The starting design was a 91-residue, four-helix minibinder set against a CheW-like domain-containing protein from Acidobacteriota.

Target sequence: MTESRTLLHVRAAGRQLLLPVIDLREVVAFTQVTSLPGGPRGIEGVVLHQGEFLPVLDWAAMTGGPEPLPPASVMAVLRRRLGLPLERLIGTLEVSEAGWREAPEGDPWHSILAGLCTVGEQEVPLLDPERLLALLHRLRKDR

Starting binder: SAKKKFKKWAKELLKFKAKSKNAKISKKELKKKLKKAEKYMDMLDNYESESLLDIVVEAAIVLFEIVDGLAATKKERKELDDLMNKGFKEN

None of these binders was made or assayed; all structures and effects on binding are predictions.

Binder helix 3 laid Leu52, Leu53, Val56, Val57, Ala60, Ile61 and Phe64 across a largely hydrophobic target surface that included Leu36, Pro40, Val46, Phe53 and Pro55. The other helices gathered around the target loop from Thr34 to Pro40, and binder Asp45 formed a salt bridge with target Arg143. Each candidate was compared with the parent sequence, the best design up to that point.

## Candidate 1: position 9

Leucine in place of Trp9, in helix 1, was predicted to diminish binding. Leucine still touched target Pro37, but probably covered it less well than the broad indole ring had. The salt bridge to target Arg143 also disappeared, and tryptophan stayed.

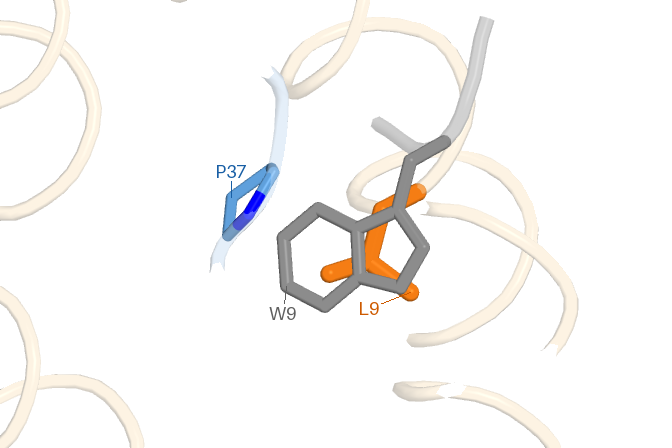
Leucine (orange) in place of Trp9 (gray), beside target Pro37 (blue). Here and below, any dashes link polar atoms that lie close in one sampled model; only those that persist from model to model count as bonds in the text.

## Candidate 2: position 60

With tyrosine in place of Ala60, the modelled interface deteriorated sharply. This helix 3 position kept its contacts with target Leu36, Val46 and Phe53 and added Thr34, but helix 2 lost contacts with target Gly39 and Arg143. The ring may have been too bulky to let the binder seat properly.

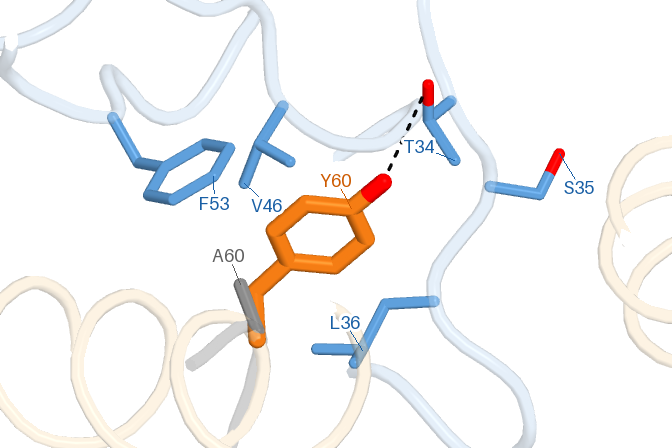
Tyrosine in place of Ala60, with target Thr34, Leu36, Val46 and Phe53.

## Candidate 3: positions 50 and 52

Histidine in place of Glu50, with glutamate in place of Leu52, ranked far lower. His50 made a backbone hydrogen bond to target Arg140, while Glu52 gained hydrogen bonds to target His137 and a salt bridge with Arg140 but left Pro40. These polar bonds may not have repaid the cost of putting a charge in a hydrophobic site, although neither substitution was tried alone.

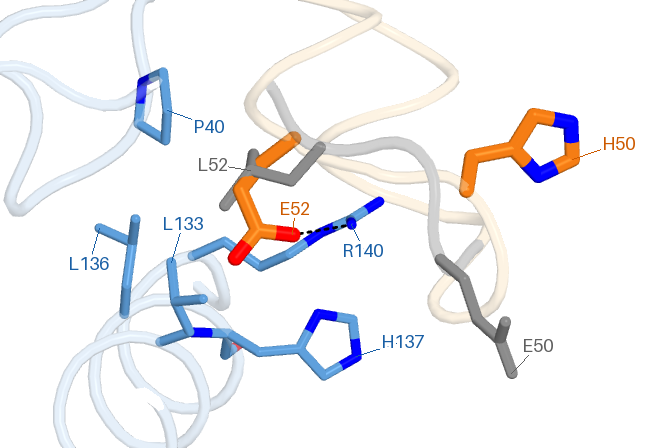
Histidine and glutamate in place of Glu50 and Leu52, near target Pro40, Leu136, His137 and Arg140.

## Candidate 4: position 52

Tyrosine in place of Leu52 was predicted to destabilize the complex greatly. It met target Pro40, Leu136 and Arg140 just as leucine had, but binder Leu44 lost touch with target Gly39 and Arg143. The larger, stiffer side chain possibly disturbed neighbouring packing.

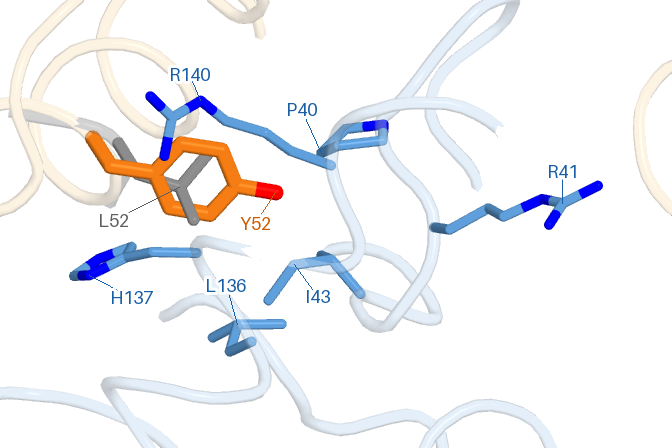
Tyrosine in place of Leu52, among target Pro40, Leu136 and Arg140.

## Candidate 5: positions 6 and 41

With tyrosine in place of Phe6 and glutamine in place of Met41, the modelled interaction became much weaker. Tyr6 settled against target Pro37, which phenylalanine had only grazed. Gln41, in helix 2, stayed against target Gly38 and added a hydrogen bond to its backbone. Binder Ala2 and Met84 lost contacts, but this hardly explained so large a decline. The starting design remained the parent sequence.

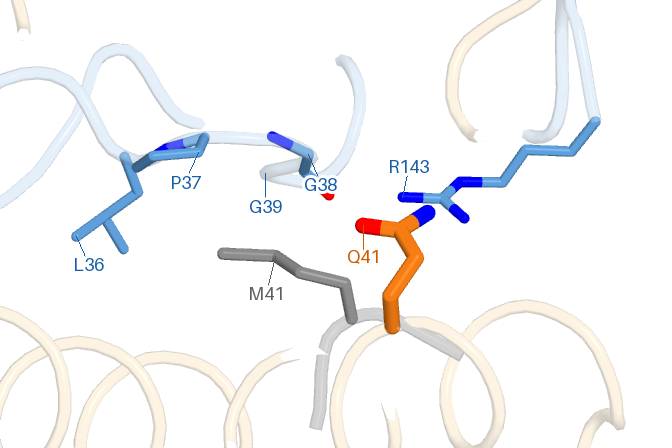
Glutamine in place of Met41, beside target Pro37, Gly38 and Gly39.

## Candidate 6: position 88

Alanine in place of Phe88, in helix 4, was predicted to boost binding. The methyl group reached the same target residues as the ring: Ser35, Leu36 and Pro37. A smaller side chain may have let the helix sit more comfortably against this loop. Ala88 was carried forward.

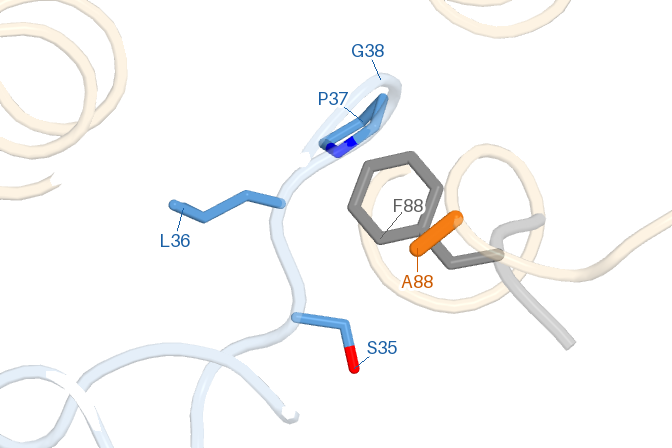
Alanine in place of Phe88, against target Ser35, Leu36 and Pro37.

## Candidate 7: positions 59 and 61

Tyrosine in place of Ala59 and lysine in place of Ile61 together improved the modelled interface. Ala59 had made no lasting contact, whereas tyrosine lay against target Leu36 and Pro37 and hydrogen-bonded to the Pro37 backbone. Lys61 preserved the contact with target Phe53, presumably through its hydrocarbon stem. The new contacts offered a plausible explanation, but the two effects were not separated. Both substitutions entered the parent sequence.

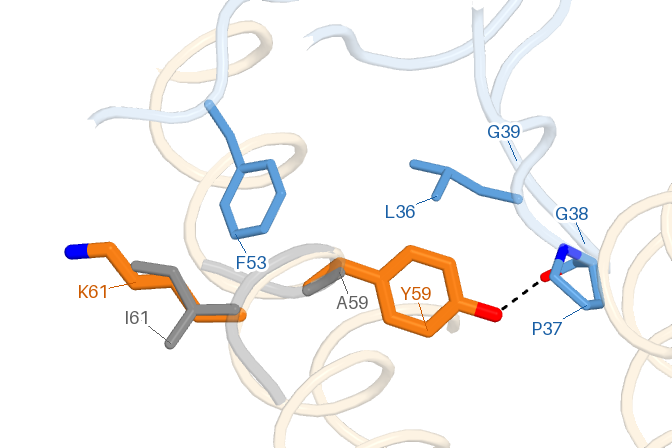
Tyrosine and lysine in place of Ala59 and Ile61, with target Leu36, Pro37 and Phe53.

## Candidate 8: position 9

Valine in place of Trp9 left predicted binding about the same and was not kept. Valine still met target Pro37, and binder Leu63 shifted from target Leu36 to that proline. With binder Tyr59 now also covering it, tryptophan perhaps mattered less than when leucine was tried.

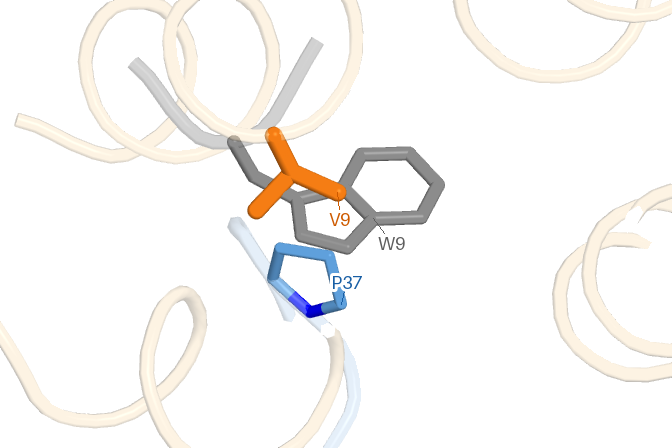
Valine in place of Trp9, next to target Pro37.

## Candidate 9: position 53

Phenylalanine in place of binder Leu53 ranked level with the parent sequence. The ring retained target Pro55 and Leu82 and also reached Arg80, Arg81, Leu133 and Leu136. There was apparently room here, but wider contact brought no predicted advantage, so leucine stayed.

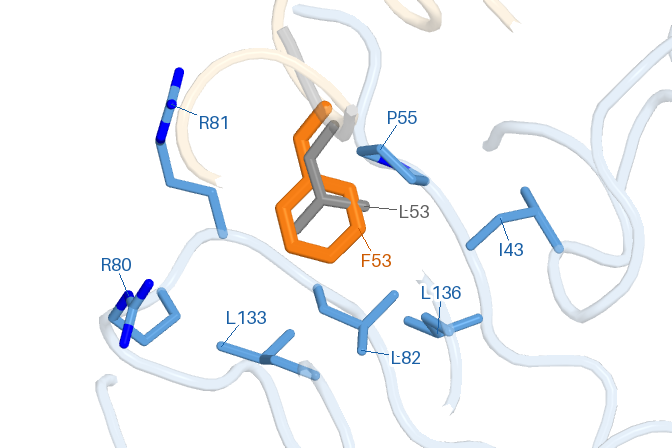
Phenylalanine in place of Leu53, among target Pro55, Arg80, Arg81, Leu82, Leu133 and Leu136.

## Candidate 10: positions 2 and 88

With tyrosine in place of Ala2 and serine in place of Ala88, the modelled interaction held steady. Tyr2 touched target Gly38 and Arg143, as alanine had. Ser88 gave up target Leu36 and Pro37 for a hydrogen bond to the Ser35 backbone, possibly an even trade. Neither was retained.

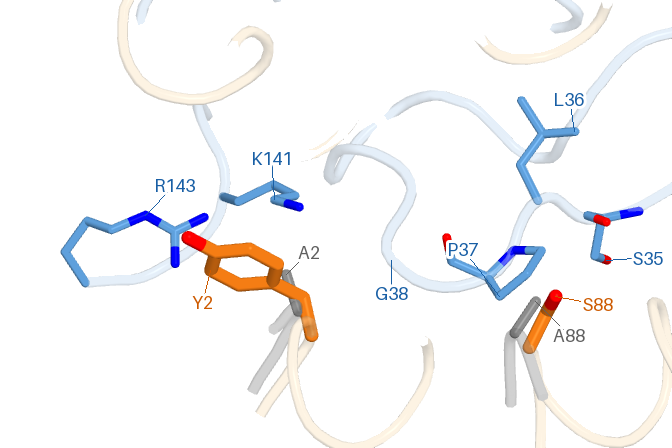
Tyrosine and serine in place of Ala2 and Ala88, with target Ser35, Pro37, Gly38 and Arg143.

## Candidate 11: positions 52 and 60

Tyrosine in place of Leu52, combined with leucine in place of Ala60, was predicted to diminish binding severely. Position 52 lost target Pro40 and Leu136, position 60 lost target Phe53, and the whole binder shifted. The pair was discarded, and like the earlier single substitutions it suggested little room for bulk at these sites.

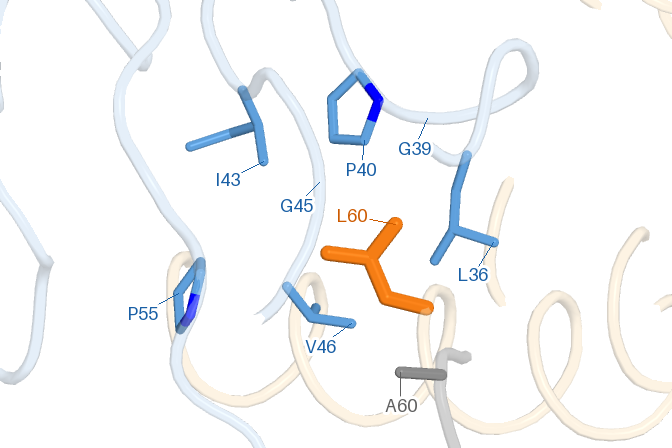
Leucine in place of Ala60, near target Leu36, Pro40 and Val46.

## Candidate 12: positions 47 and 87

Alanine in place of Tyr47, with isoleucine in place of Gly87, ranked higher and became the parent sequence. In the loop before helix 3, residue 47 switched its backbone hydrogen bond from target Arg140 to His137, while binder Asp45 gained contacts with target Arg140 and Lys141. Residue 87 only brushed target Pro37, before and after. The loop may have settled better, and isoleucine may have steadied helix 4 relative to flexible glycine, but neither could be credited alone.

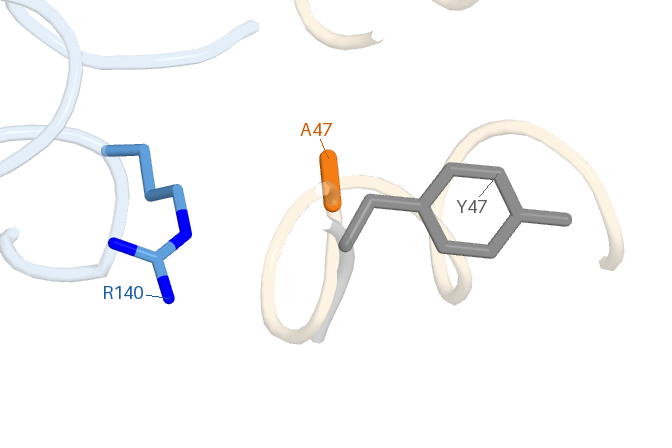
Alanine in place of Tyr47, beside target Arg140.

## Candidate 13: position 2

Lysine in place of Ala2 made little difference to predicted binding and was not adopted. It kept target Gly38 and gained hydrogen bonds with target Arg140 and Asp142. Losing the salt bridge between binder Asp45 and target Arg143 may have offset these gains.

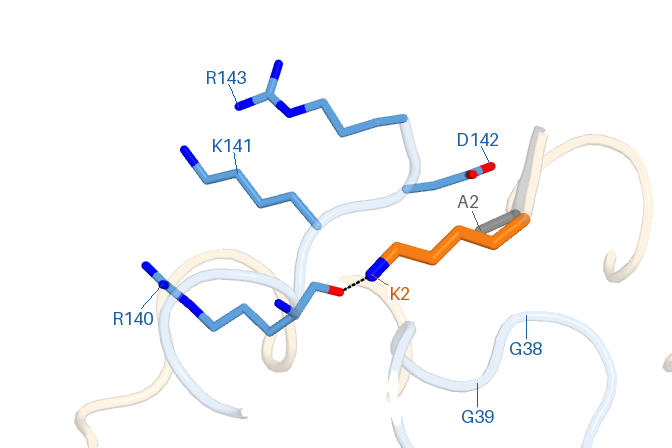
Lysine in place of Ala2, with target Gly38, Arg140, Asp142 and Arg143.

## Candidate 14: position 85

Methionine in place of Asn85 was predicted neither to stabilize nor to destabilize the complex. This helix 4 residue stayed against target Thr34 and exchanged a hydrogen bond to the Ser35 backbone for packing, apparently of similar worth. Asparagine remained.

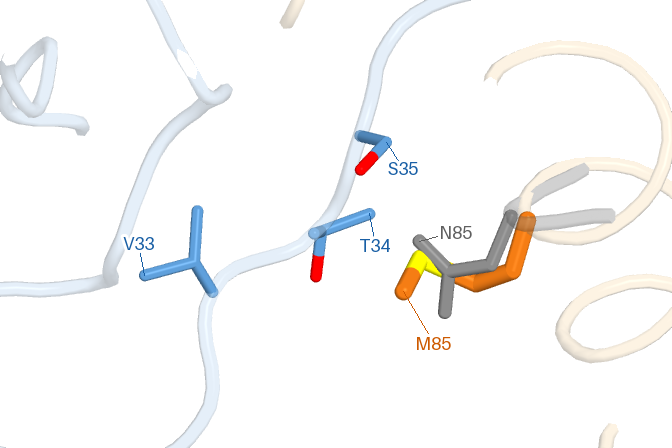
Methionine in place of Asn85, along target Val33, Thr34 and Ser35.

## Candidate 15: positions 45 and 47

Glycine in place of Asp45 and methionine in place of Ala47 left the ranking essentially unchanged. Glycine forfeited the salt bridge to target Arg143, while methionine added packing against target His137, Arg140 and Lys141. Nearby backbone hydrogen bonds rearranged, suggesting an adaptable edge of the interface. The parent sequence stood.

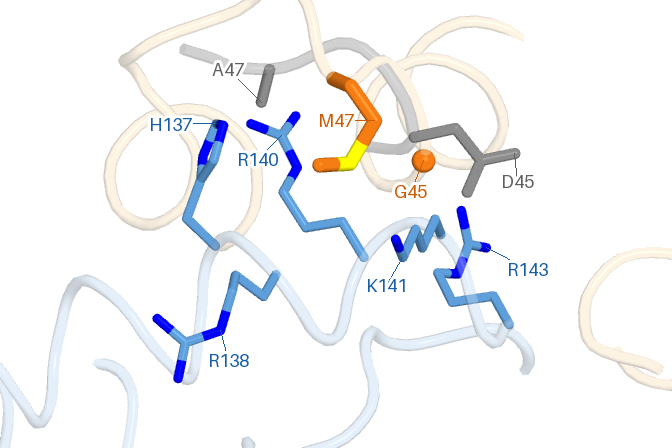
Glycine and methionine in place of Asp45 and Ala47, near target His137, Arg140, Lys141 and Arg143, with the old binder overlaid on the new pose.

## Candidate 16: position 48

With aspartate in place of Glu48, the modelled interface was no better or worse. Both acidic side chains merely skimmed target His137 from the binder loop, so shortening this one probably had little to disturb. Glutamate was kept.

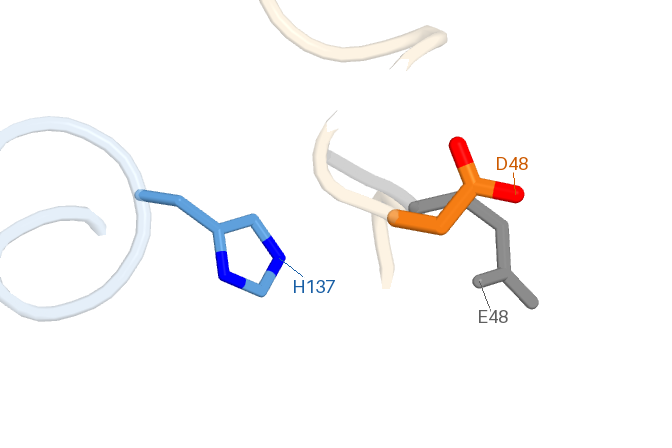
Aspartate in place of Glu48, near target His137.

## The resulting design

Candidate 12 was the best overall and ranked far higher than the start. It carried Ala47, Tyr59, Lys61, Ile87 and Ala88, and its interface was predicted with confidence.

Final binder: SAKKKFKKWAKELLKFKAKSKNAKISKKELKKKLKKAEKYMDMLDNAESESLLDIVVEYAKVLFEIVDGLAATKKERKELDDLMNKIAKEN

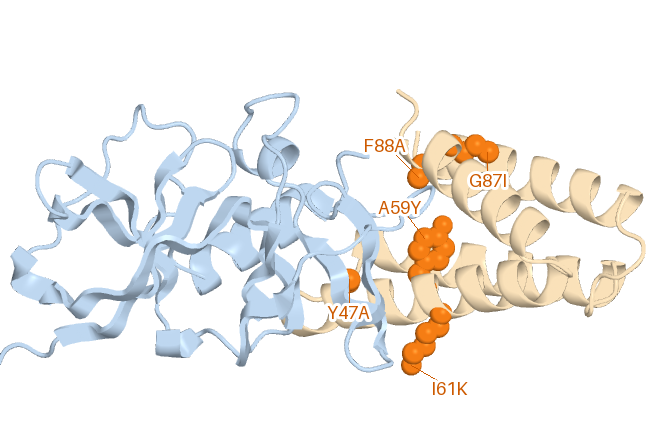
The final complex, with the target pale blue, the binder pale orange and side chains that differ from the start as orange spheres.

The predictions favored a hydrophobic helix 3 face, built from binder Leu52, Leu53, Val56, Val57, Ala60 and Phe64. Leucine suited position 52 and alanine position 60, while position 53 accepted either leucine or phenylalanine. Around target Ser35 to Pro37, they favored a small residue at binder position 88 and a tyrosine at 59 that could both pack and hydrogen-bond, introduced alongside Lys61. Ala47 and Ile87 were favored as a pair, and positions 2, 48 and 85 tolerated the alternatives tried.

The models argued against bulk at position 60, tyrosine at 52, and the pairings of Glu52 with His50 and Tyr6 with Gln41. Leucine at position 9 also ranked lower in the starting background. Extra contacts alone were a poor guide to predicted binding on this target, where matching each side chain to the available space appeared to matter more.